# Editing a nanobody against a nuclear transport factor 2 family protein

The target is a nuclear transport factor 2 family protein from the TACK group.

Target sequence: MEQSIKSSSEPAMKYFDHWSKKEYQASAKYLAENLSFKGPIDTFNNSKDYLQAISRLAPIVVEVRKKKTFVDENDACFVYDLVTSTSAGTVPCAEWIHSEQGKVKSIQVFFDARPFAAMFAHK

Starting nanobody, numbered sequentially along the chain: QVQLQESGGGLVQPGGSLRLSCAASGSIYVFNLMGWYRQTPGNQRELVATINGLRDTDYADSLKGRFTISRENAENTVYLQMNSLKPEDTAIYYCKYTALVGGGREESYWGQGTQVTVSS

This is the structural model for those sequences.
């Protein structure tokens, strides 16, 4: 059972490094075309729609502040702060990325989206 | 950039029900608010209900209990279930999509409206 755990998670590490630097097109080559993405608000079932969505997120992202990464065979979990230019400020996130056959196949992200919802409270 | 297509309006008798739908397409934003407003001739648009991506809702006080807003995030669609309709609910109903576009700014988009007429 001694597999190369580091090489199994390489697509996730490469994807996340590019994504955290807003290098969305470079990150795209590590995504399976039929990517499954699940977040607190949105779900995507292909990489094209996912990449469009995160590129539109870019104007509010100041920095992705990496904190801790856990890796296991084909899975990686990135714990980080999403620093935004909005009144929501800094948002703690955890992101679970699963890889298959050299590609990121699924992503699930966890964060408290309620601070973003509060920005739309009109009277 | 964001296009909104309303449907579901029409003629209904007092006490009846209608369900309005609004599908958003185009440049969909991660953080958005969808809602319904209505307008009668000679008056300003008034809030009916809003719903955010987490499905938190807000209603005009006078309509709470009769109208229910809901959304399907996978299809970027918002719904308004209108029950126990009264003649005073007659109006053009407009879908609104408000997005956080960066720098703390919001952009709003409006549909063309769908007529609801409550008449015996």
């Amino acid at each position: 059972m001694e597999q190369s755990i580091k090489s199994s998670s390489e697509p996730a590490m490469k994807y996340f490094d590019h994504w955290s630097k807003k290098e969305y097109q470079a990150s795209a080559k590590y995504l399976a075309e039929n990517l499954s993405f699940k977040g607190p608000i949105d779900t995507f079932n292909n990489s094209k729609d996912y990449l469009q969505a995160i590129s539109r997120l870019a104007p509010i992202v100041v920095e992705v502040r990496k904190k801790k990464t856990f890796v296991d065979e084909n899975d990686a979990c990135f714990v980080y702060d999403l620093v935004t230019s909005t009144s929501a400020g800094t948002v703690p996130c955890a992101e679970w990325i699963h890889s298959e056959q050299g590609k990121v196949k699924s992503i699930q992200v966890f964060f408290d989206a309620r601070p973003f919802a509060a920005m739309f409270a009109h009277k | 950039q964001v296009q909104l297509q309303e449907s579901g309006g029409g003629l209904v008798q007092p006490g009846g029900s209608l369900r309005l739908s609004c599908a958003a397409s185009g440049s969909i934003y991660v953080f958005n608010l969808m809602g319904w407003y209505r307008q009668t001739p000679g008056n300003q648009r008034e809030l009916v209900a809003t719903i955010n991506g987490l499905r938190d809702t807000d209603y005009a006080d006078s309509l709470k209990g009769r109208f229910t807003i809901s959304r399907e995030n996978a299809e970027n669609t918002v719904y308004l279930q209108m029950n126990s309709l009264k003649p005073e609910d007659t109006a053009i109903y407009y879908c609104k999509y408000t997005a956080l576009v960066g720098g703390g700014r919001e952009e709003s988009y409006w549909g063309q409206g769908t007529q609801v007429t409550v008449s015996s």

All structures here, and all verdicts on whether binding rises, falls or holds, are computed rather than measured.

## The binder's loops around target I41 and F120

Step 1. The predicted outcome of binder edits F31L and N52D is a loss of binding. In the parent sequence, F31 in CDR1 sits among the hydrophobic target residues I41, L57, I60, F111 and F116, while N52 in CDR2 rests on target A117. Leucine may underfill that patch, and aspartate brings charge to a nonpolar surface. The variant has no reliable modelled pose, so these reasons are inferences.

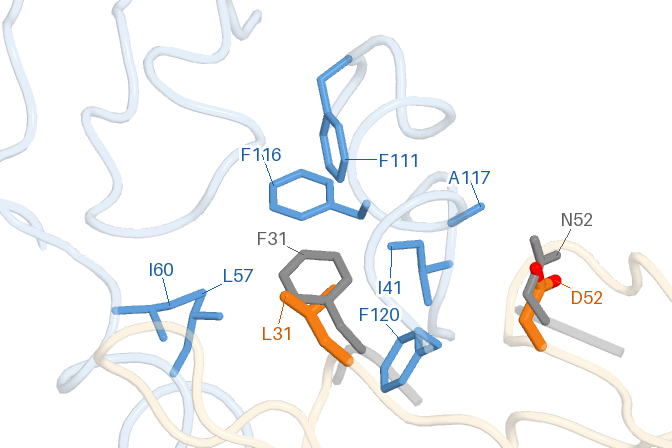
F31L and N52D, with old side chains gray, new ones orange, and target residues including I41, F116 and A117 blue. Throughout, dashed lines are the polar contacts of just the one model drawn; the text goes by what most predictions agree on, which may be fewer bonds.

Step 2. After V30Q and L33E, the binder is expected to bind more loosely than the parent sequence. In CDR1, V30 touches target A53 and L33 lies against target F120. The new side chains cannot be placed with confidence, but both are polar and probably pay a price for leaving water at nonpolar contacts.

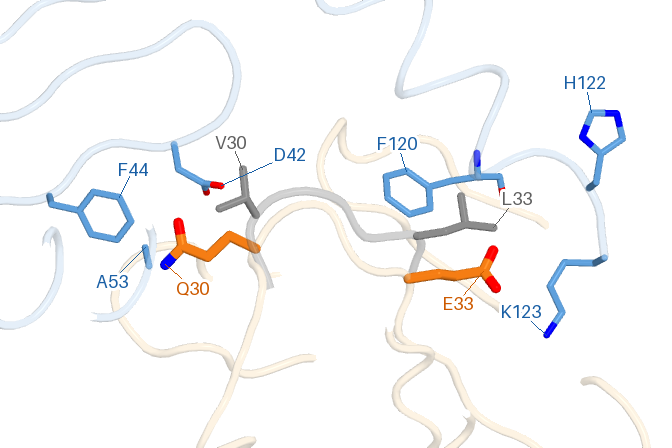
V30Q and L33E with target F44, A53 and F120.

Step 3. L54Y and G103A, when placed in the parent sequence, shift computed binding unfavorably. L54 in CDR2 leans on target A113 and R114, while G103 in CDR3 only brushes target P59, I60 and S85. No dependable pose emerges. Tyrosine may be too bulky, or alanine may restrict the loop.

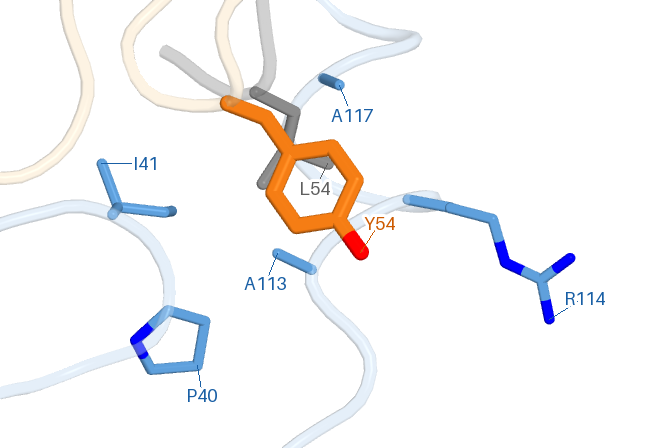
L54Y with target A113, R114 and A117.

Step 4. When you put L33F and N52Y into the binder, predicted affinity falls. The original residues meet target F120 and A117, respectively, which lie close together. Two added rings could crowd this area, although the variant's position is uncertain.

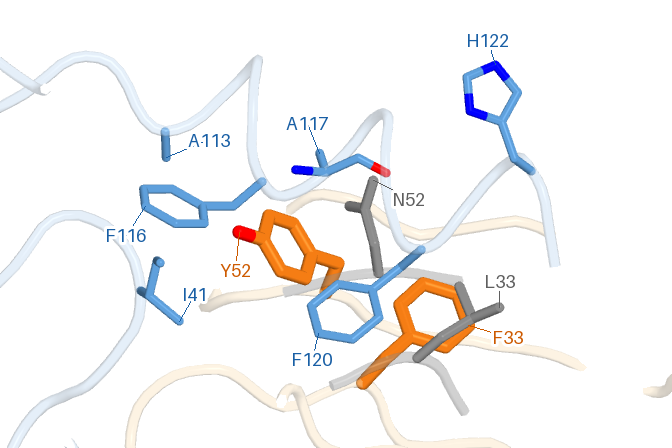
L33F and N52Y with target F116, A117 and F120.

Step 5. L54N with V101W, compared with the parent sequence, is predicted to reduce affinity. Asparagine offers target A113 and R114 less nonpolar surface than leucine, and tryptophan adds bulk where V101 merely grazes target P59. Without a trustworthy pose, either could be responsible.

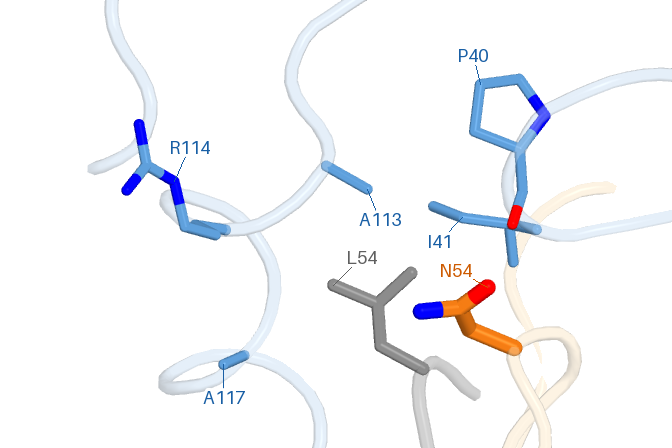
L54N with target I41, A113 and R114.

Step 6. Carrying F31L and G53N, the binder is impaired in modelled binding. It again gives up the ring in the target's hydrophobic patch and has no clear placement. G53 hardly reaches target I41, so any value of this glycine may lie in the backbone shapes it allows CDR2.

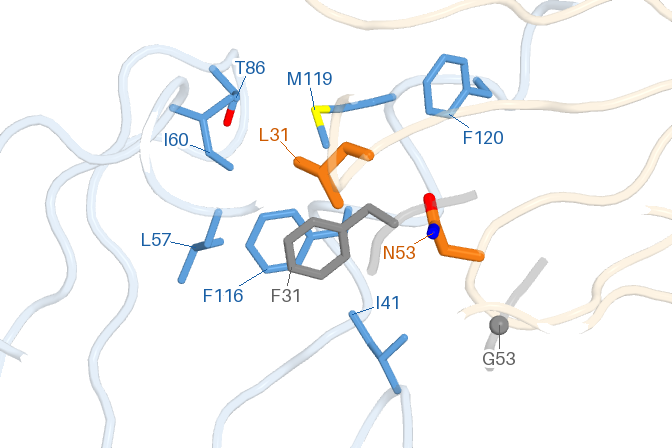
F31L and G53N with target I41, L57 and F116.

Step 7. The computed outcome of L33P and G53R is a loss of binding. Proline removes the leucine against target F120 and may distort the backbone, while arginine puts a long, charged chain near target I41. The resulting contacts cannot be established.

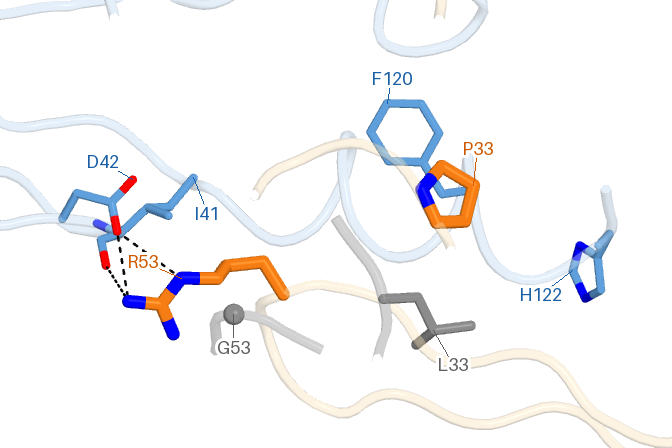
L33P and G53R with target I41, D42 and F120.

Step 8. After F31Y and L54K, the binder is predicted to bind more loosely. Tyrosine adds a hydroxyl to the ring beside target L57 and F116, and lysine brings positive charge toward target R114. Both are plausible mismatches, though there is no firm pose to confirm them.

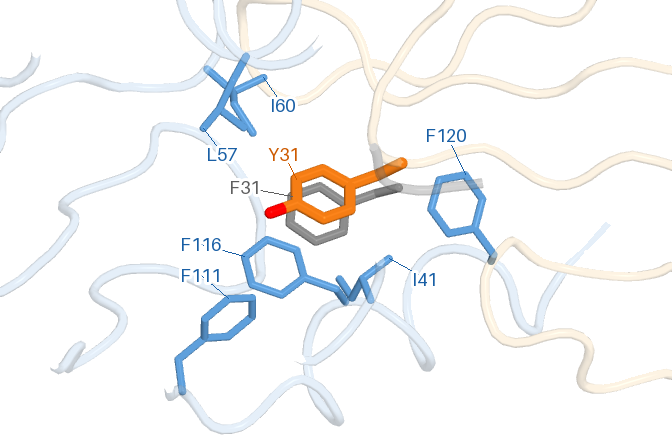
F31Y with target L57, F111 and F116.

Step 9. Placed in the parent sequence, F31M and L100I shift predicted binding unfavorably. L100 in CDR3 originally lies against target M119 and F120. Both replacements remain hydrophobic, yet the binder's placement becomes uncertain, which suggests that shape matters too. The starting nanobody is still the parent sequence.

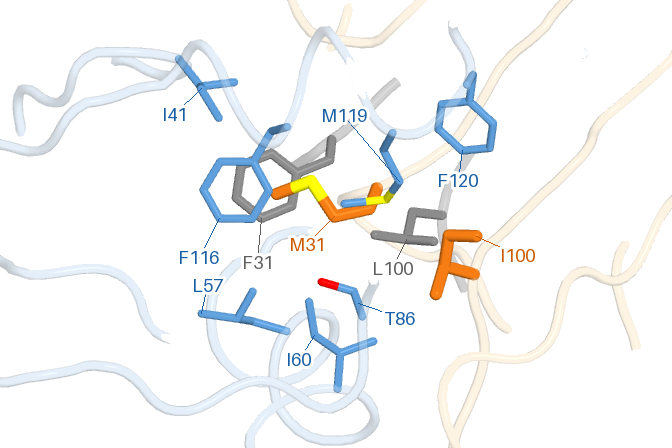
F31M and L100I with target F116, M119 and F120.

## CDR3 and neighboring loops, near target I60 and F120

Step 10. When you put G102N and G104D into the binder, predicted affinity rises. G102 only skims target P59 and I60, whereas N102 settles against target P59. G104 barely reaches target S85, and D104 has no lasting partner, so its contacts explain little.

The interface also adjusts elsewhere. Binder Y29 gains target R56, and F31 trades target I41 and F111 for target M119. Binder N52 picks up target F120 as L33 lets it go. Replacing two flexible glycines may steady CDR3, but neither edit can be credited alone. Both enter the parent sequence.

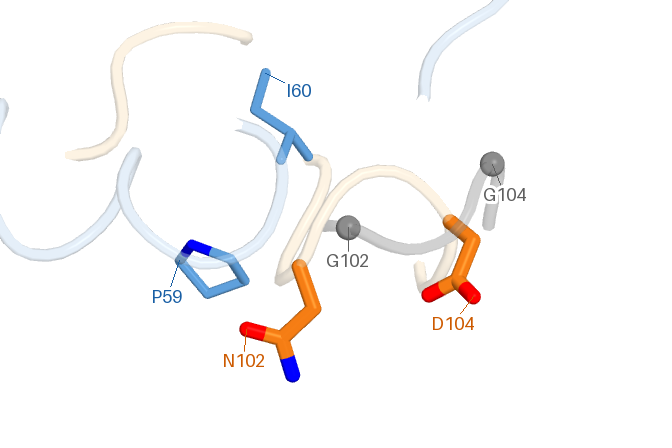
G102N and G104D with target P59 and I60.

Step 11. N52R with E106L, compared with the new parent sequence, is predicted to reduce affinity sharply. N52 rests on target F120, and E106 lightly touches target H122 and K123. The variant has no convincing pose. Arginine may be too long, and both edits make the binder more positive near a target lysine.

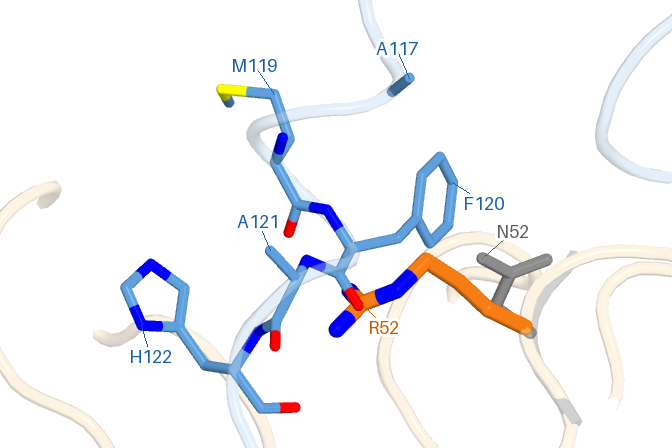
N52R laid onto the parent sequence's pose, with target A117, F120 and H122.

Step 12. Carrying N32I and G103F, the binder is greatly improved in predicted binding. Glycine at 103 scarcely meets target I60 and M119, but phenylalanine presses against both and against target L57. Binder position 32 only grazes target F120, before and after.

Binder I28 also gains target D49, Q52 and A53, while F31 releases target I60 and N102 releases target P59. Covering hydrophobic surface with the new ring is the likeliest explanation, although an indirect effect of I32 cannot be excluded. Both edits join the parent sequence.

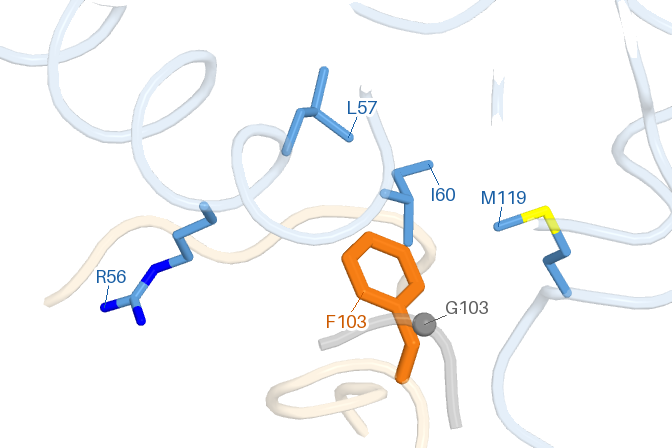
G103F with target L57, I60 and M119.

Step 13. The predicted outcome of G53V and F103W is a large loss of binding. Tryptophan may overfill the space that F103 occupies between target L57, I60 and M119. Valine may strain CDR2 where G53 passes target P40, I41 and F120. No reliable structure separates these possibilities.

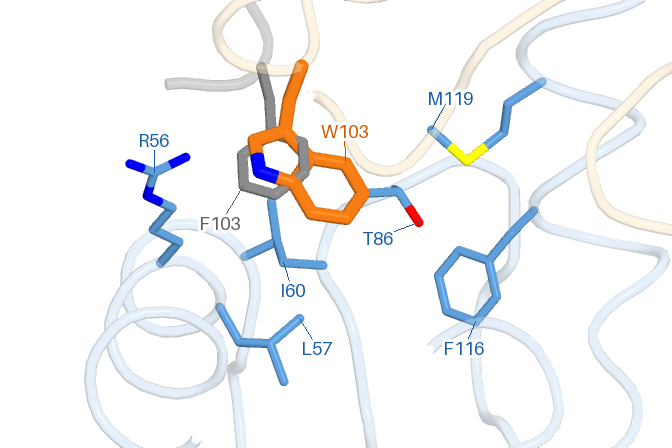
F103W with target L57, I60 and M119.

## CDR1, from target R56 to K123

Step 14. After Y29F and F31Y, the binder is expected to bind far more loosely. Y29, which lies on target R56, loses its hydroxyl, and F31 gains one. In the parent sequence, F31 nestles among target L57, F116, M119 and F120, with a hydrogen bond from its backbone to that of target A121. A hydroxyl probably suits this nonpolar site poorly, consistent with step 8, but the new pose is unresolved.

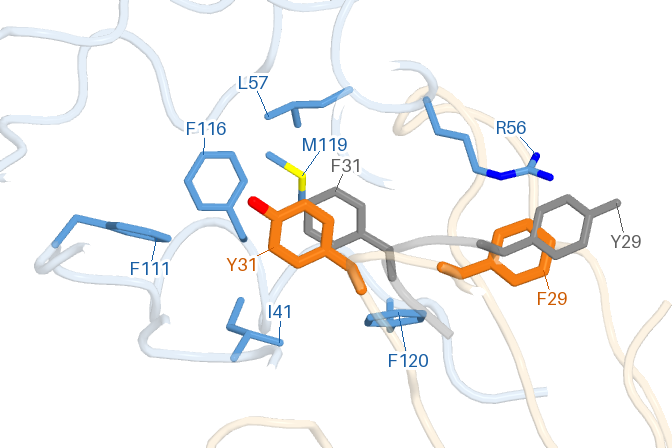
Y29F and F31Y with target R56, L57 and F116.

Step 15. Y29F and N52D, placed in the parent sequence, shift computed binding very unfavorably. F29 keeps its contact with target R56, and position 52 exchanges packing on target F120 for a salt bridge with target K123.

Meanwhile, V30 and F31 both leave target L57, and F31 also leaves target M119. V30 now meets target D42, while F31 touches target I41 and forms a backbone hydrogen bond with target D42. The new polar contacts apparently fail to make up for the lost hydrophobic packing. Because steps 14 and 15 share Y29F, the missing hydroxyl may also matter.

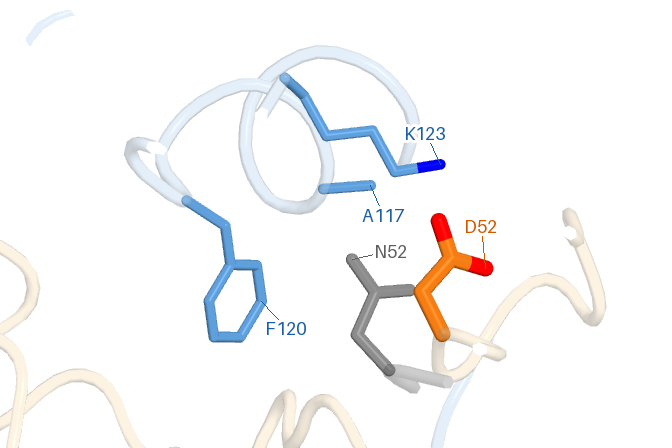
N52D with target A117, F120 and K123.

Step 16. When you put Y29I and A99V into the binder, predicted affinity falls steeply. Isoleucine lacks the aromatic face that tyrosine can offer target R56, and valine enlarges a CDR3 residue that only brushes target A121. Either could unsettle the complex, which cannot be modelled with confidence.

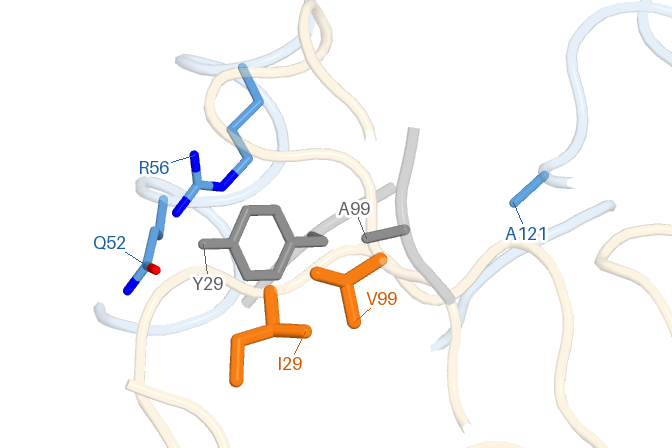
Y29I and A99V laid onto the parent sequence's pose, with target Q52, R56 and A121.

Step 17. V30I with F103L, compared with the parent sequence, is predicted to reduce affinity. I30 keeps valine's contacts with target A53 and L57, but L103 holds only target I60, giving up target L57 and M119. Farther away, binder framework residue L47 loses target K123, and E106 loses target A121 and a hydrogen bond to target H122. The pattern suggests that leucine covers too little of the patch, though its effect is not isolated.

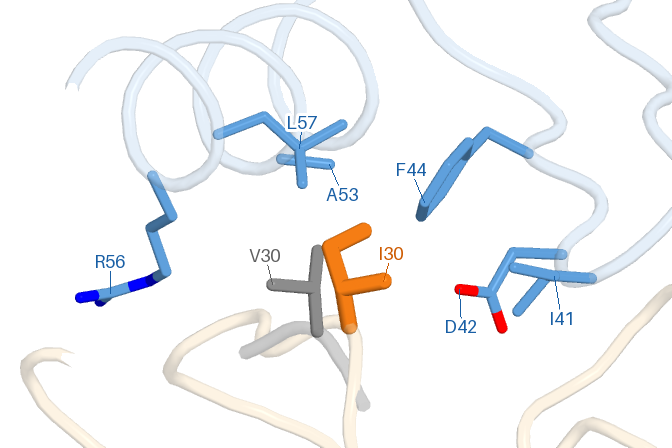
V30I with target F44, A53 and L57.

Step 18. Carrying Y29R and L33V, the binder is severely impaired in predicted binding. R29 replaces tyrosine's packing on target R56 with a like charge at close range, which probably repels it. L33 reaches target A121, H122 and K123, whereas the shorter valine rests on target F120. Binder V30 also loses target A53, and hydrogen bonds from F31 to target A121 and from E106 to target H122 disappear. The parent sequence stays as it is.

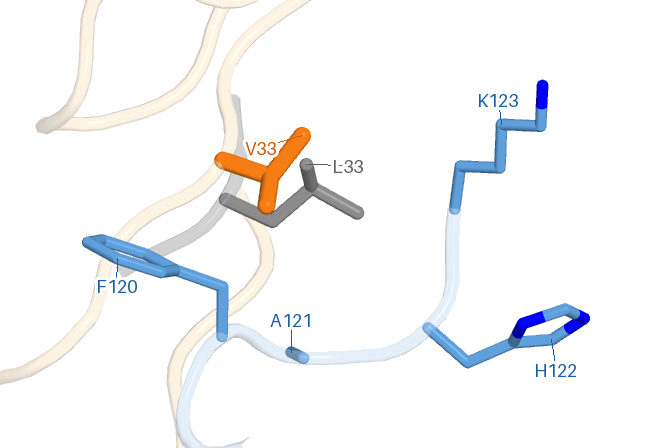
L33V with target F120, A121, H122 and K123.

## The whole interface

The best design comes from step 12 and carries N32I, G102N, G103F and G104D. It is predicted to bind far better than the starting nanobody, with a confidently modelled interface.

Final sequence: QVQLQESGGGLVQPGGSLRLSCAASGSIYVFILMGWYRQTPGNQRELVATINGLRDTDYADSLKGRFTISRENAENTVYLQMNSLKPEDTAIYYCKYTALVNFDREESYWGQGTQVTVSS

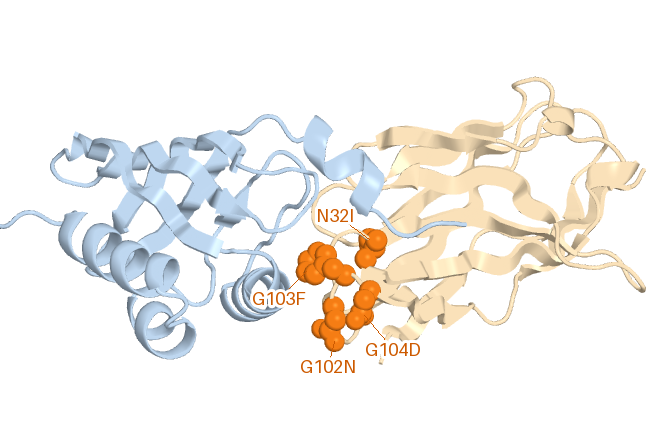
The final complex, with the target pale blue, the binder pale orange and side chains that differ from the start as orange spheres.

Because the edits come in pairs, preferences at single positions are inferences. The predictions favor phenylalanines at binder positions 31 and 103, together covering target L57, I60, F116, M119 and F120. Beside them, they favor tyrosine at 29 against target R56, a small hydrophobic residue at 30, leucines at 33 and 54, neutral asparagine at 52, glycine at 53, and the N102 and D104 pair in CDR3.

Around this core, the model has binder E106 hydrogen bonding to target H122. It also places I28 against target D49, Q52 and A53, with salt bridges from D58 to target K123 and from R71 to target D42, though no edit tests those three binder positions.

The predictions disfavor reshaping either phenylalanine, adding polar groups to hydrophobic contacts, crowding binder positions 52 to 54, placing positive charge beside target R56, and gaining a salt bridge at the expense of the central hydrophobic packing.